Target, a co-chaperone DjlA N-terminal domain-containing protein from Didymodactylos carnosus (possibly a single domain of it): MSNQSENDLCSRISKWIYHELWNCNYSPSRDNCIAYGKALVNIASADGYLGDDELNWVVGYMAAIGAPADTIETIKKYKANSEQFDDIFKNVKATTSAKTGLIYDGFKAASADNVLHDREKDAIYKLGDKFGLERHIVEQIEQIFQEEQKLKEKRIKLLFPDGYPDFTK

Starting nanobody (VHH): QVQLVESGGGLVQSGDSLRLSCTASGRSISDLIVGWYRQAPGKRRELVADIFDSGRTVYADSVKGRFTISRDNTKDTVYLQMNSLKPEDTAVYYCNALDSLLLFSYWGKGTQVTVSS

Structure prediction before any mutation:
């Protein structure tokens, strides 16, 4: 696939998924994707260890929002906590929407193994403080994430009442 | 560059106590989360205990009531008091210090704890 053909496809994917998730028309830049992915890896490994479940979640999410293949490889090769957060975002403009989005996605990445560890939770709250977000805003984001996890389980049980889906049957 | 040096490991019998120390050099630990992880042969590294910069503590269920983590910021040292040791506690114990604001962490080289029956 040529770089032009891949870029067109990634942009199309990004615009579709951002509309589905956020009701907006958006396609993030390559540098924003790299910075965002590295930030998610650091958040998910705040306990000093990055498990395969957490890395797979971040890589899967970044691919699903349309990050190009070379960006995905950069994130996969990134060693957790080898770049400090300030350095990751030094040359990337972070809007208020990107800051709250990162907090929200941070809870999702940190909970990839279905457990939100205390170090990861602390890191997310301190990141919110660094972003200038009031503590109660981050608390509301955490609460919404938890409610969404409950709704996801309810939806799966409704649609697949005999257990988790097996699409090979 | 920050270095963490663990000490206090060794060979003990079931029911004994050990006290591990983790001393930092090159940086104050006062704003860091410092914790102990352990890795037994063939197992994943697991959290044993954390002590947060606030002083709040967190323990793995398997060690609650037996282990106590504490910090002395004036000596840049964190302690793990391990009481009522069991053979299942046999592992290499690693100190980890995290700056959760900067998302940067440091690992010690580990100290062996072996508990015989």
């Amino acid at each position: 696939m040529s770089n032009q053909s891949e870029n067109d496809l990634c942009s199309r994917i990004s615009k579709w998924i951002y509309h589905e998730l956020w009701n907006c028309n958006y396609s993030p830049s390559r540098d924003n994707c790299i910075a965002y992915g590295k930030a998610l890896v650091n958040i998910a490994s705040a306990d000093g260890y990055l498990g395969d479940d957490e890395l797979n979640w971040v890589v899967g999410y970044m691919a699903a929002i349309g990050a190009p293949a070379d960006t995905i490889e950069t994130i996969k090769k990134y060693k957790a906590n080898s770049e400090q957060f300030d350095d990751i975002f030094k040359n990337v403009k972070a809007t208020t929407s990107a800051k709250t989005g990162l907090i929200y996605d941070g809870f999702k990445a940190a909970s990839a193994d279905n457990v939100l560890h205390d170090r990861e939770k602390d890191a997310i709250y301190k990141l919110g403080d660094k972003f200038g977000l009031e503590r109660h805003i981050v608390e509301q984001i955490e609460q919404i994430f938890q409610e969404e996890q409950k709704l996801k389980e309810k939806r799966i049980k409704l649609l697949f009442p005999d257990g988790y889906p097996d699409f090979t049957k | 560059q920050v270095q963490l040096v663990e000490s206090g490991g060794g060979l003990v019998q079931s029911g004994d106590s050990l006290r591990l120390s983790c001393t930092a050099s090159g940086r104050s630990i006062s704003d860091l989360i410092v914790g102990w992880y352990r890795q037994a042969p063939g197992k994943r590294r697991e959290l044993v205990a954390d002590i947060f910069d606030s002083g709040r503590t967190v323990y793995a269920d398997s060690v609650k009531g037996r282990f106590t983590i504490s910090r002395d910021n004036t000596k840049d040292t964190v302690y793990l008091q391990m009481n009522s040791l069991k053979p299942e506690d046999t592992a290499v114990y690693y100190c980890n210090a995290l700056d959760s604001l900067l998302l940067f962490s440091y690992w010690g080289k580990g100290t062996q704890v072996t508990v015989s029956s």

The site on the target included a helical stretch bearing the charged residues D118, R119, D122 and K126. Beside it lay N42 and two loop segments, A46 to Y49 and N81 to Q84, the second leading into a helix at F85 and D86. Residues are numbered sequentially along each chain, without an antibody numbering scheme. All structures and binding outcomes here were computed, and none was measured.

## Trial 1: I33K

The nanobody's I33, in CDR1, packed against target R119 and D122. With lysine in its place, predicted affinity fell relative to the starting design. The variant had no reliable pose, so its contacts were unknown. Lysine might have paired with D122, but it would also have brought a positive charge close to R119.

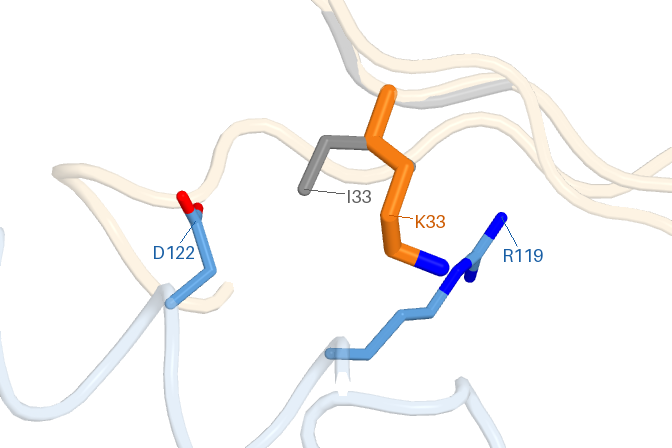
I33K laid onto the earlier pose near R119 and D122, with the old side chain in gray, the new one in orange and target residues in blue. Here and below, any dashes link polar atoms that lie close in one sampled model; the text follows the consensus of the predictions, so the two can differ.

## Trial 2: D53G

D53 in CDR2 formed a salt bridge with target K126 while sitting near the like charge of D122. The glycine variant came out behind in the prediction and could not be placed with confidence. Losing the bridge and loosening the backbone may have cost more than relief from the repulsion gained.

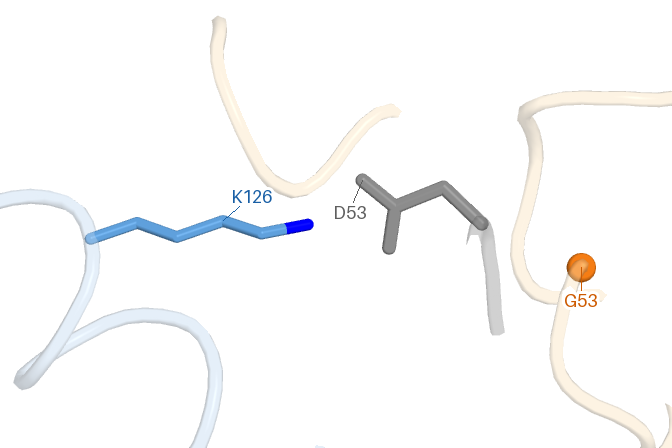
Close-up of D53G with target K126.

## Trial 3: L102V/S105R

Both mutations lay in CDR3, where L102 grazed target Q84 and F85, and S105 grazed G48. The modelled interaction got weaker, and no dependable pose emerged. Valine may have been too short or arginine too bulky, but the pair did not separate these possibilities.

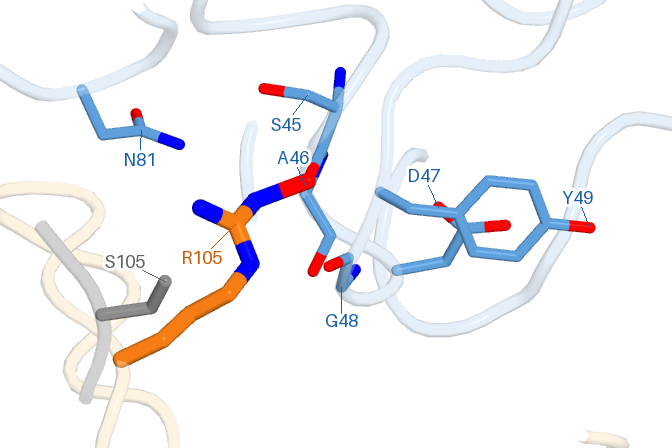
S105R shown with target residues S45 to Y49 and N81.

## Trial 4: N96D/F104S

In CDR3, N96 hydrogen-bonded to target R119, with a backbone bond as well, and F104 rested on Q84. This variant was expected to be a weaker binder, and its placement was uncertain. An aspartate near R119 looked chemically reasonable, but any benefit could have been hidden by the loss of the ring at 104.

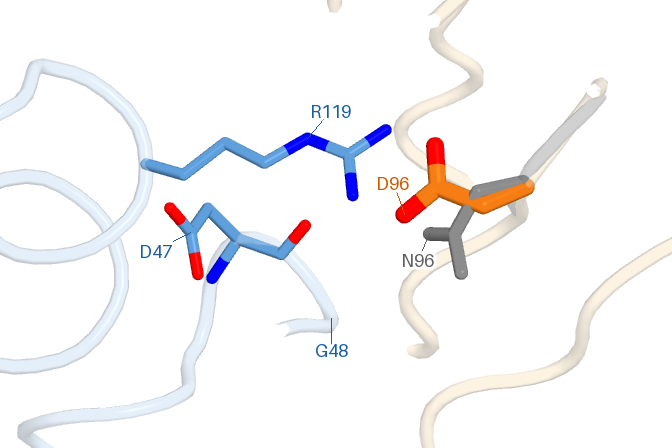
N96D laid onto the earlier pose beside target D47, G48 and R119.

## Trial 5: L103F/S105H

This pair put rings at two CDR3 positions: L103, which packed against target N42 and F85, and S105, which just reached G48. Predicted affinity dropped. Without a trustworthy pose, crowding by either ring was only a possible explanation.

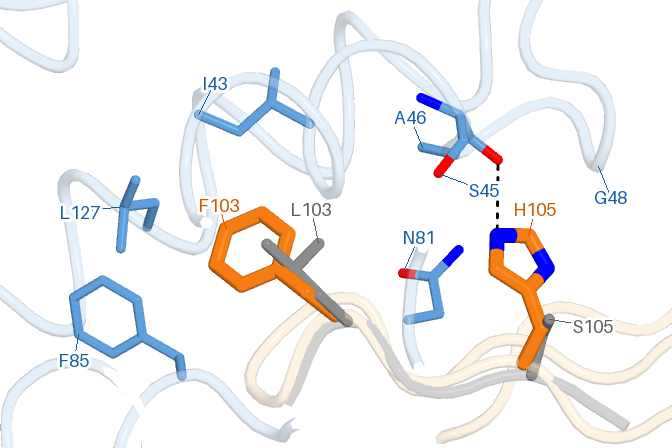
L103F/S105H among target residues including I43, G48, N81 and F85.

## Trial 6: I33R/D53H

I33 lay against target R119 and D122, and D53 bridged to K126. Replacing both left the nanobody behind the starting design in the prediction, with no settled pose. The result echoed the first two trials: a positive charge beside R119 and the removal of K126's acidic partner could each have hurt.

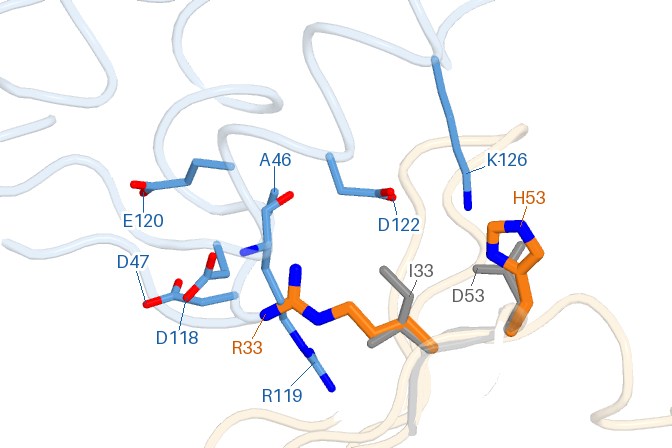
I33R/D53H laid onto the earlier pose, with target residues including R119, D122 and K126.

## Trial 7: F104W/S105N

F104 packed on target Q84, and S105 made only glancing contact with G48. With both side chains enlarged, the modelled interaction weakened. No convincing pose was found, though the added bulk may have kept CDR3 from settling against the target's loops.

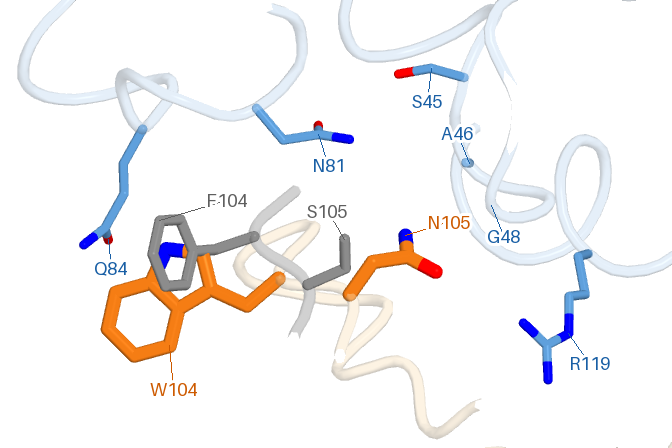
F104W/S105N with target residues including G48, N81 and Q84.

## Trial 8: D50Y/L102V

D50 in CDR2 packed against target R119 and formed a salt bridge with it, while L102 brushed Q84 and F85. The double mutant was expected to bind more weakly, and its pose was unresolved. Tyrosine could not have kept the salt bridge, a plausible cause, although L102V may have contributed.

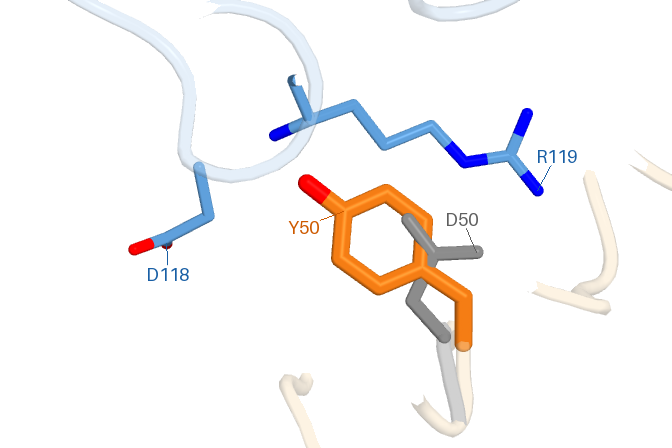
D50Y laid onto the earlier pose next to target D118 and R119.

## Trial 9: L102Q/S105A

These CDR3 mutations replaced L102, in light contact with target Q84 and F85, and S105, in light contact with G48. Predicted affinity rose sharply, and the variant replaced the starting design as the best design so far.

Q102 packed on Q84 and D86 and hydrogen-bonded to D86 and to the backbone of F85 and D86. Its own backbone also paired with that of F85. A105 lay against N81 and made a backbone-to-backbone hydrogen bond with it. Elsewhere, the nanobody's framework residue Y37 gained packing on G48 and a hydrogen bond to R119, and F104 reached S82. L101 lost contact with K130, and L103 with F85.

CDR3 thus appeared to have fastened along the target's N81 to D86 stretch. Glutamine's amide could satisfy polar groups that leucine could not, and the small alanine may have let the backbones approach. Neither mutation was tested alone, so the credit belonged to the pair.

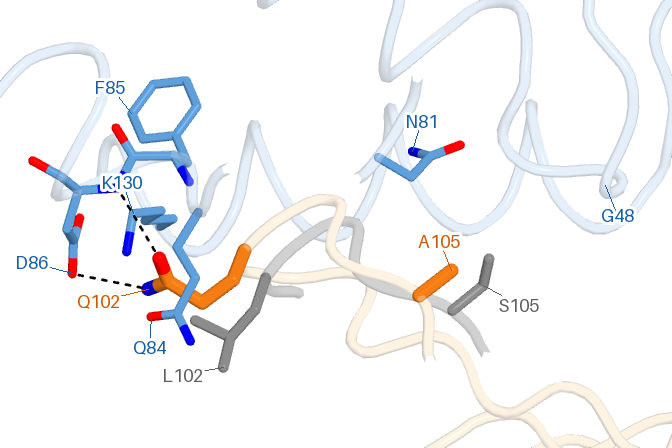
L102Q/S105A with target G48, N81, Q84, F85, D86 and K130.

## Trial 10: D50E

The nanobody's D50, the salt-bridge partner of target R119, was lengthened by one methylene group. The variant came out far behind the best design so far in the prediction and lacked a reliable pose. Since the charge was unchanged, the position probably depended on aspartate's exact reach and shape.

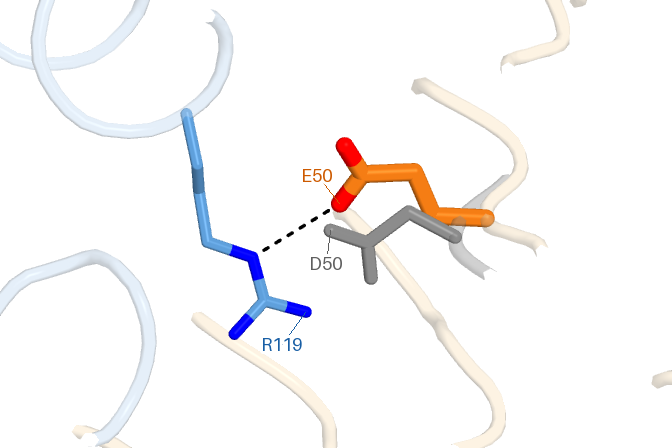
Close-up of D50E with target R119.

## Trial 11: R56Y

R56 in CDR2 formed a salt bridge with target D118. With tyrosine there, predicted affinity stayed about level, and the mutation was not kept. Y56 hydrogen-bonded to D118 and packed against it, which apparently made up for the lost charge pair.

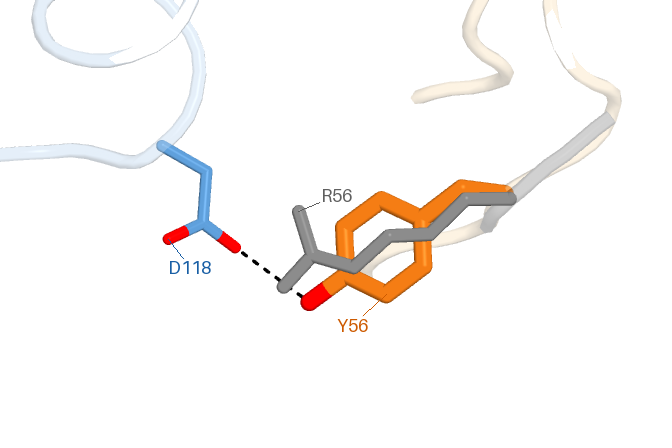
Close-up of R56Y with target D118.

## Trial 12: I33V

This mutation trimmed one carbon from the nanobody's I33, which packed on target R119 and D122. The modelled interaction got stronger, and I33V joined L102Q/S105A in the best design so far. V33 no longer packed on D122, but it stayed against R119 and added a backbone hydrogen bond to it. A compact, uncharged side chain seemed to fit beside that arginine, consistent with the earlier setbacks involving lysine and arginine here.

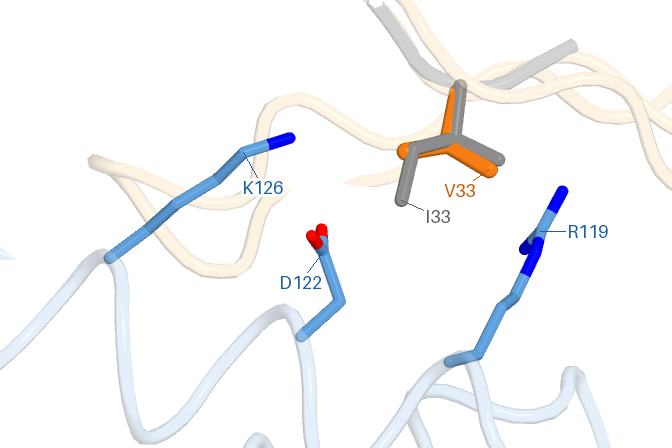
I33V shown with target R119, D122 and K126.

## Trial 13: F52D/D53T

In CDR2, F52 lay across target D118, R119 and D122, and D53 paired with K126. The variant was expected to be a much weaker binder and could not be positioned reliably. It gave up both a broad aromatic contact and a salt bridge, and it placed an acid near two target aspartates. Any of these could have contributed.

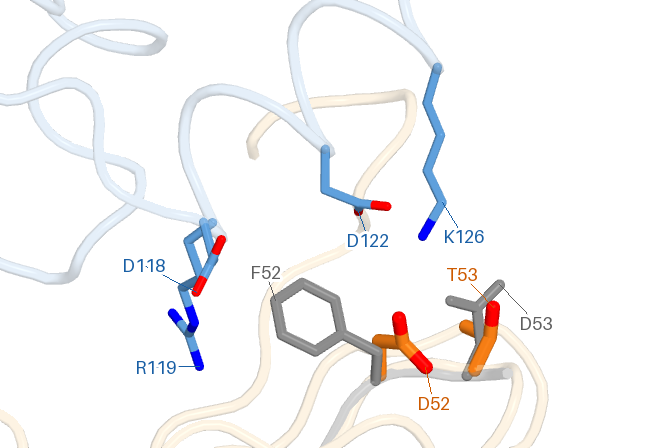
F52D/D53T laid onto the earlier pose with target D118, R119, D122 and K126.

## Trial 14: F104V

F104 in CDR3 by then packed along target S82, E83 and Q84. Valine left the modelled interaction essentially unchanged, so phenylalanine was retained. V104 kept E83 and Q84 but lost S82, and the nanobody's Y37 lost its hydrogen bond to R119. Neither the ring nor that bond seemed essential in this background.

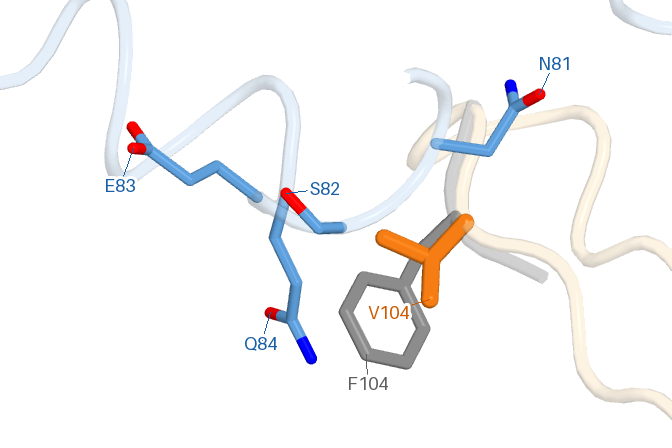
F104V alongside target residues N81 to Q84.

## Trial 15: D50G/R56F

Both CDR2 residues made salt bridges to the target, D50 with R119 and R56 with D118. Predicted affinity fell steeply, and no firm pose remained. Because tyrosine had been tolerated at 56 and even glutamate had not at 50, D50G was the likelier cause. However, phenylalanine also lacked tyrosine's hydrogen-bonding hydroxyl.

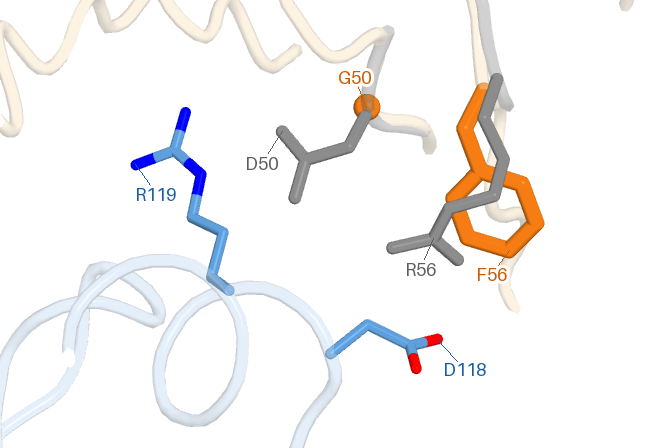
D50G/R56F laid onto the earlier pose with target D118 and R119.

## Trial 16: R56K/L98F

R56 was paired with target D118, and L98 in CDR3 packed on A46 and R119. The variant came out ahead in the prediction and became the best design so far. K56 preserved the salt bridge. F98 stayed on A46 but traded R119 for N81, while the nanobody's N96 lost its backbone hydrogen bond to R119. The larger ring may have better filled the space between the target's two loops, though its effect was not separated from that of R56K.

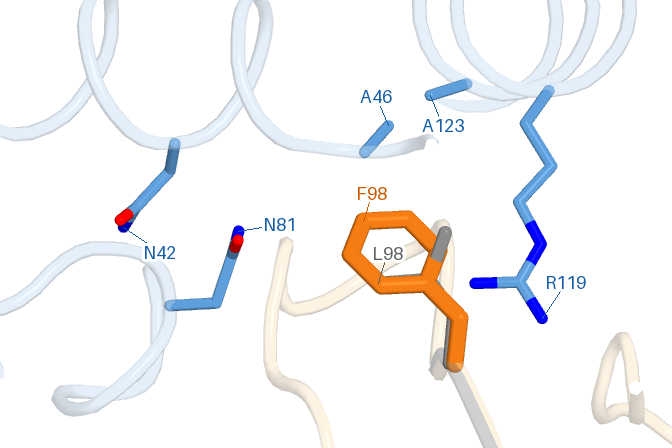
L98F with target N42, A46, N81, R119 and A123.

## Trial 17: G35Y

G35 in CDR1 only just reached target R119. With tyrosine there, the modelled interaction became much weaker, and the mutation was discarded. Y35 did pack on R119, but the nanobody's V33 and D50 lost their packing on that residue, and V58 lost its packing on D118. The ring probably wedged into space that glycine had left open, disturbing its neighbors.

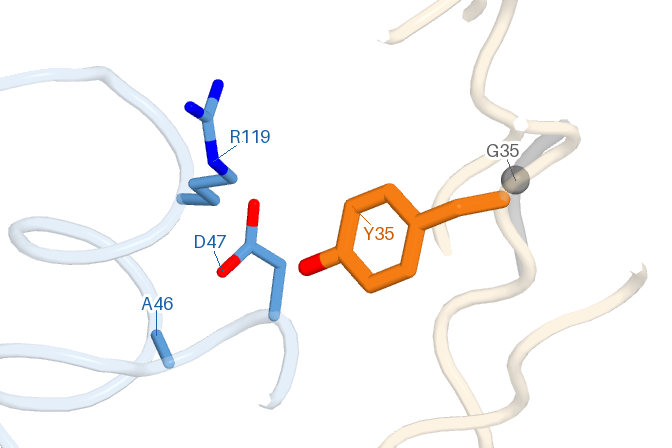
G35Y shown with target A46, D47 and R119.

## The resulting design

The best design overall carried I33V/R56K/L98F/L102Q/S105A. It had a confidently modelled interface and was expected to be a far stronger binder than the starting nanobody.

Final sequence: QVQLVESGGGLVQSGDSLRLSCTASGRSISDLVVGWYRQAPGKRRELVADIFDSGKTVYADSVKGRFTISRDNTKDTVYLQMNSLKPEDTAVYYCNAFDSLQLFAYWGKGTQVTVSS

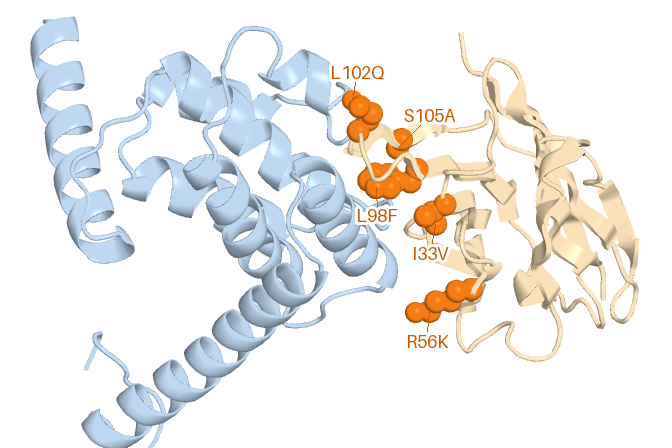
The whole final complex, with the target in pale blue, the nanobody in pale orange and side chains that differ from the start as orange spheres.

## What the predictions favored

The predictions favored a close fit around target R119. On the nanobody, this meant aspartate at 50 for the salt bridge, a compact hydrophobic residue at 33 and glycine at 35 to leave room, with Y37, F52 and N96 completing the surroundings. D53 supplied an acidic partner for target K126, and every variant that replaced it fell behind. Position 56, facing D118, was more forgiving, accepting a positive charge or a hydrogen-bonding tyrosine.

The other anchor was CDR3 along target N81 to D86. The largest predicted gain came from a polar glutamine at 102 together with a small alanine at 105, with new hydrogen bonds to the target's backbone. Phenylalanine at 98, introduced with K56, suited the space by A46 and N81. L103 packed on N42 and I43, and either phenylalanine or valine served at 104.

The predictions argued against long, positive side chains at 33, a bulky one at 35 and any of the tested replacements for D50, even one of the same charge. Stripping the ring from 52 and enlarging 105 also looked unfavorable, although both were tried only alongside other mutations.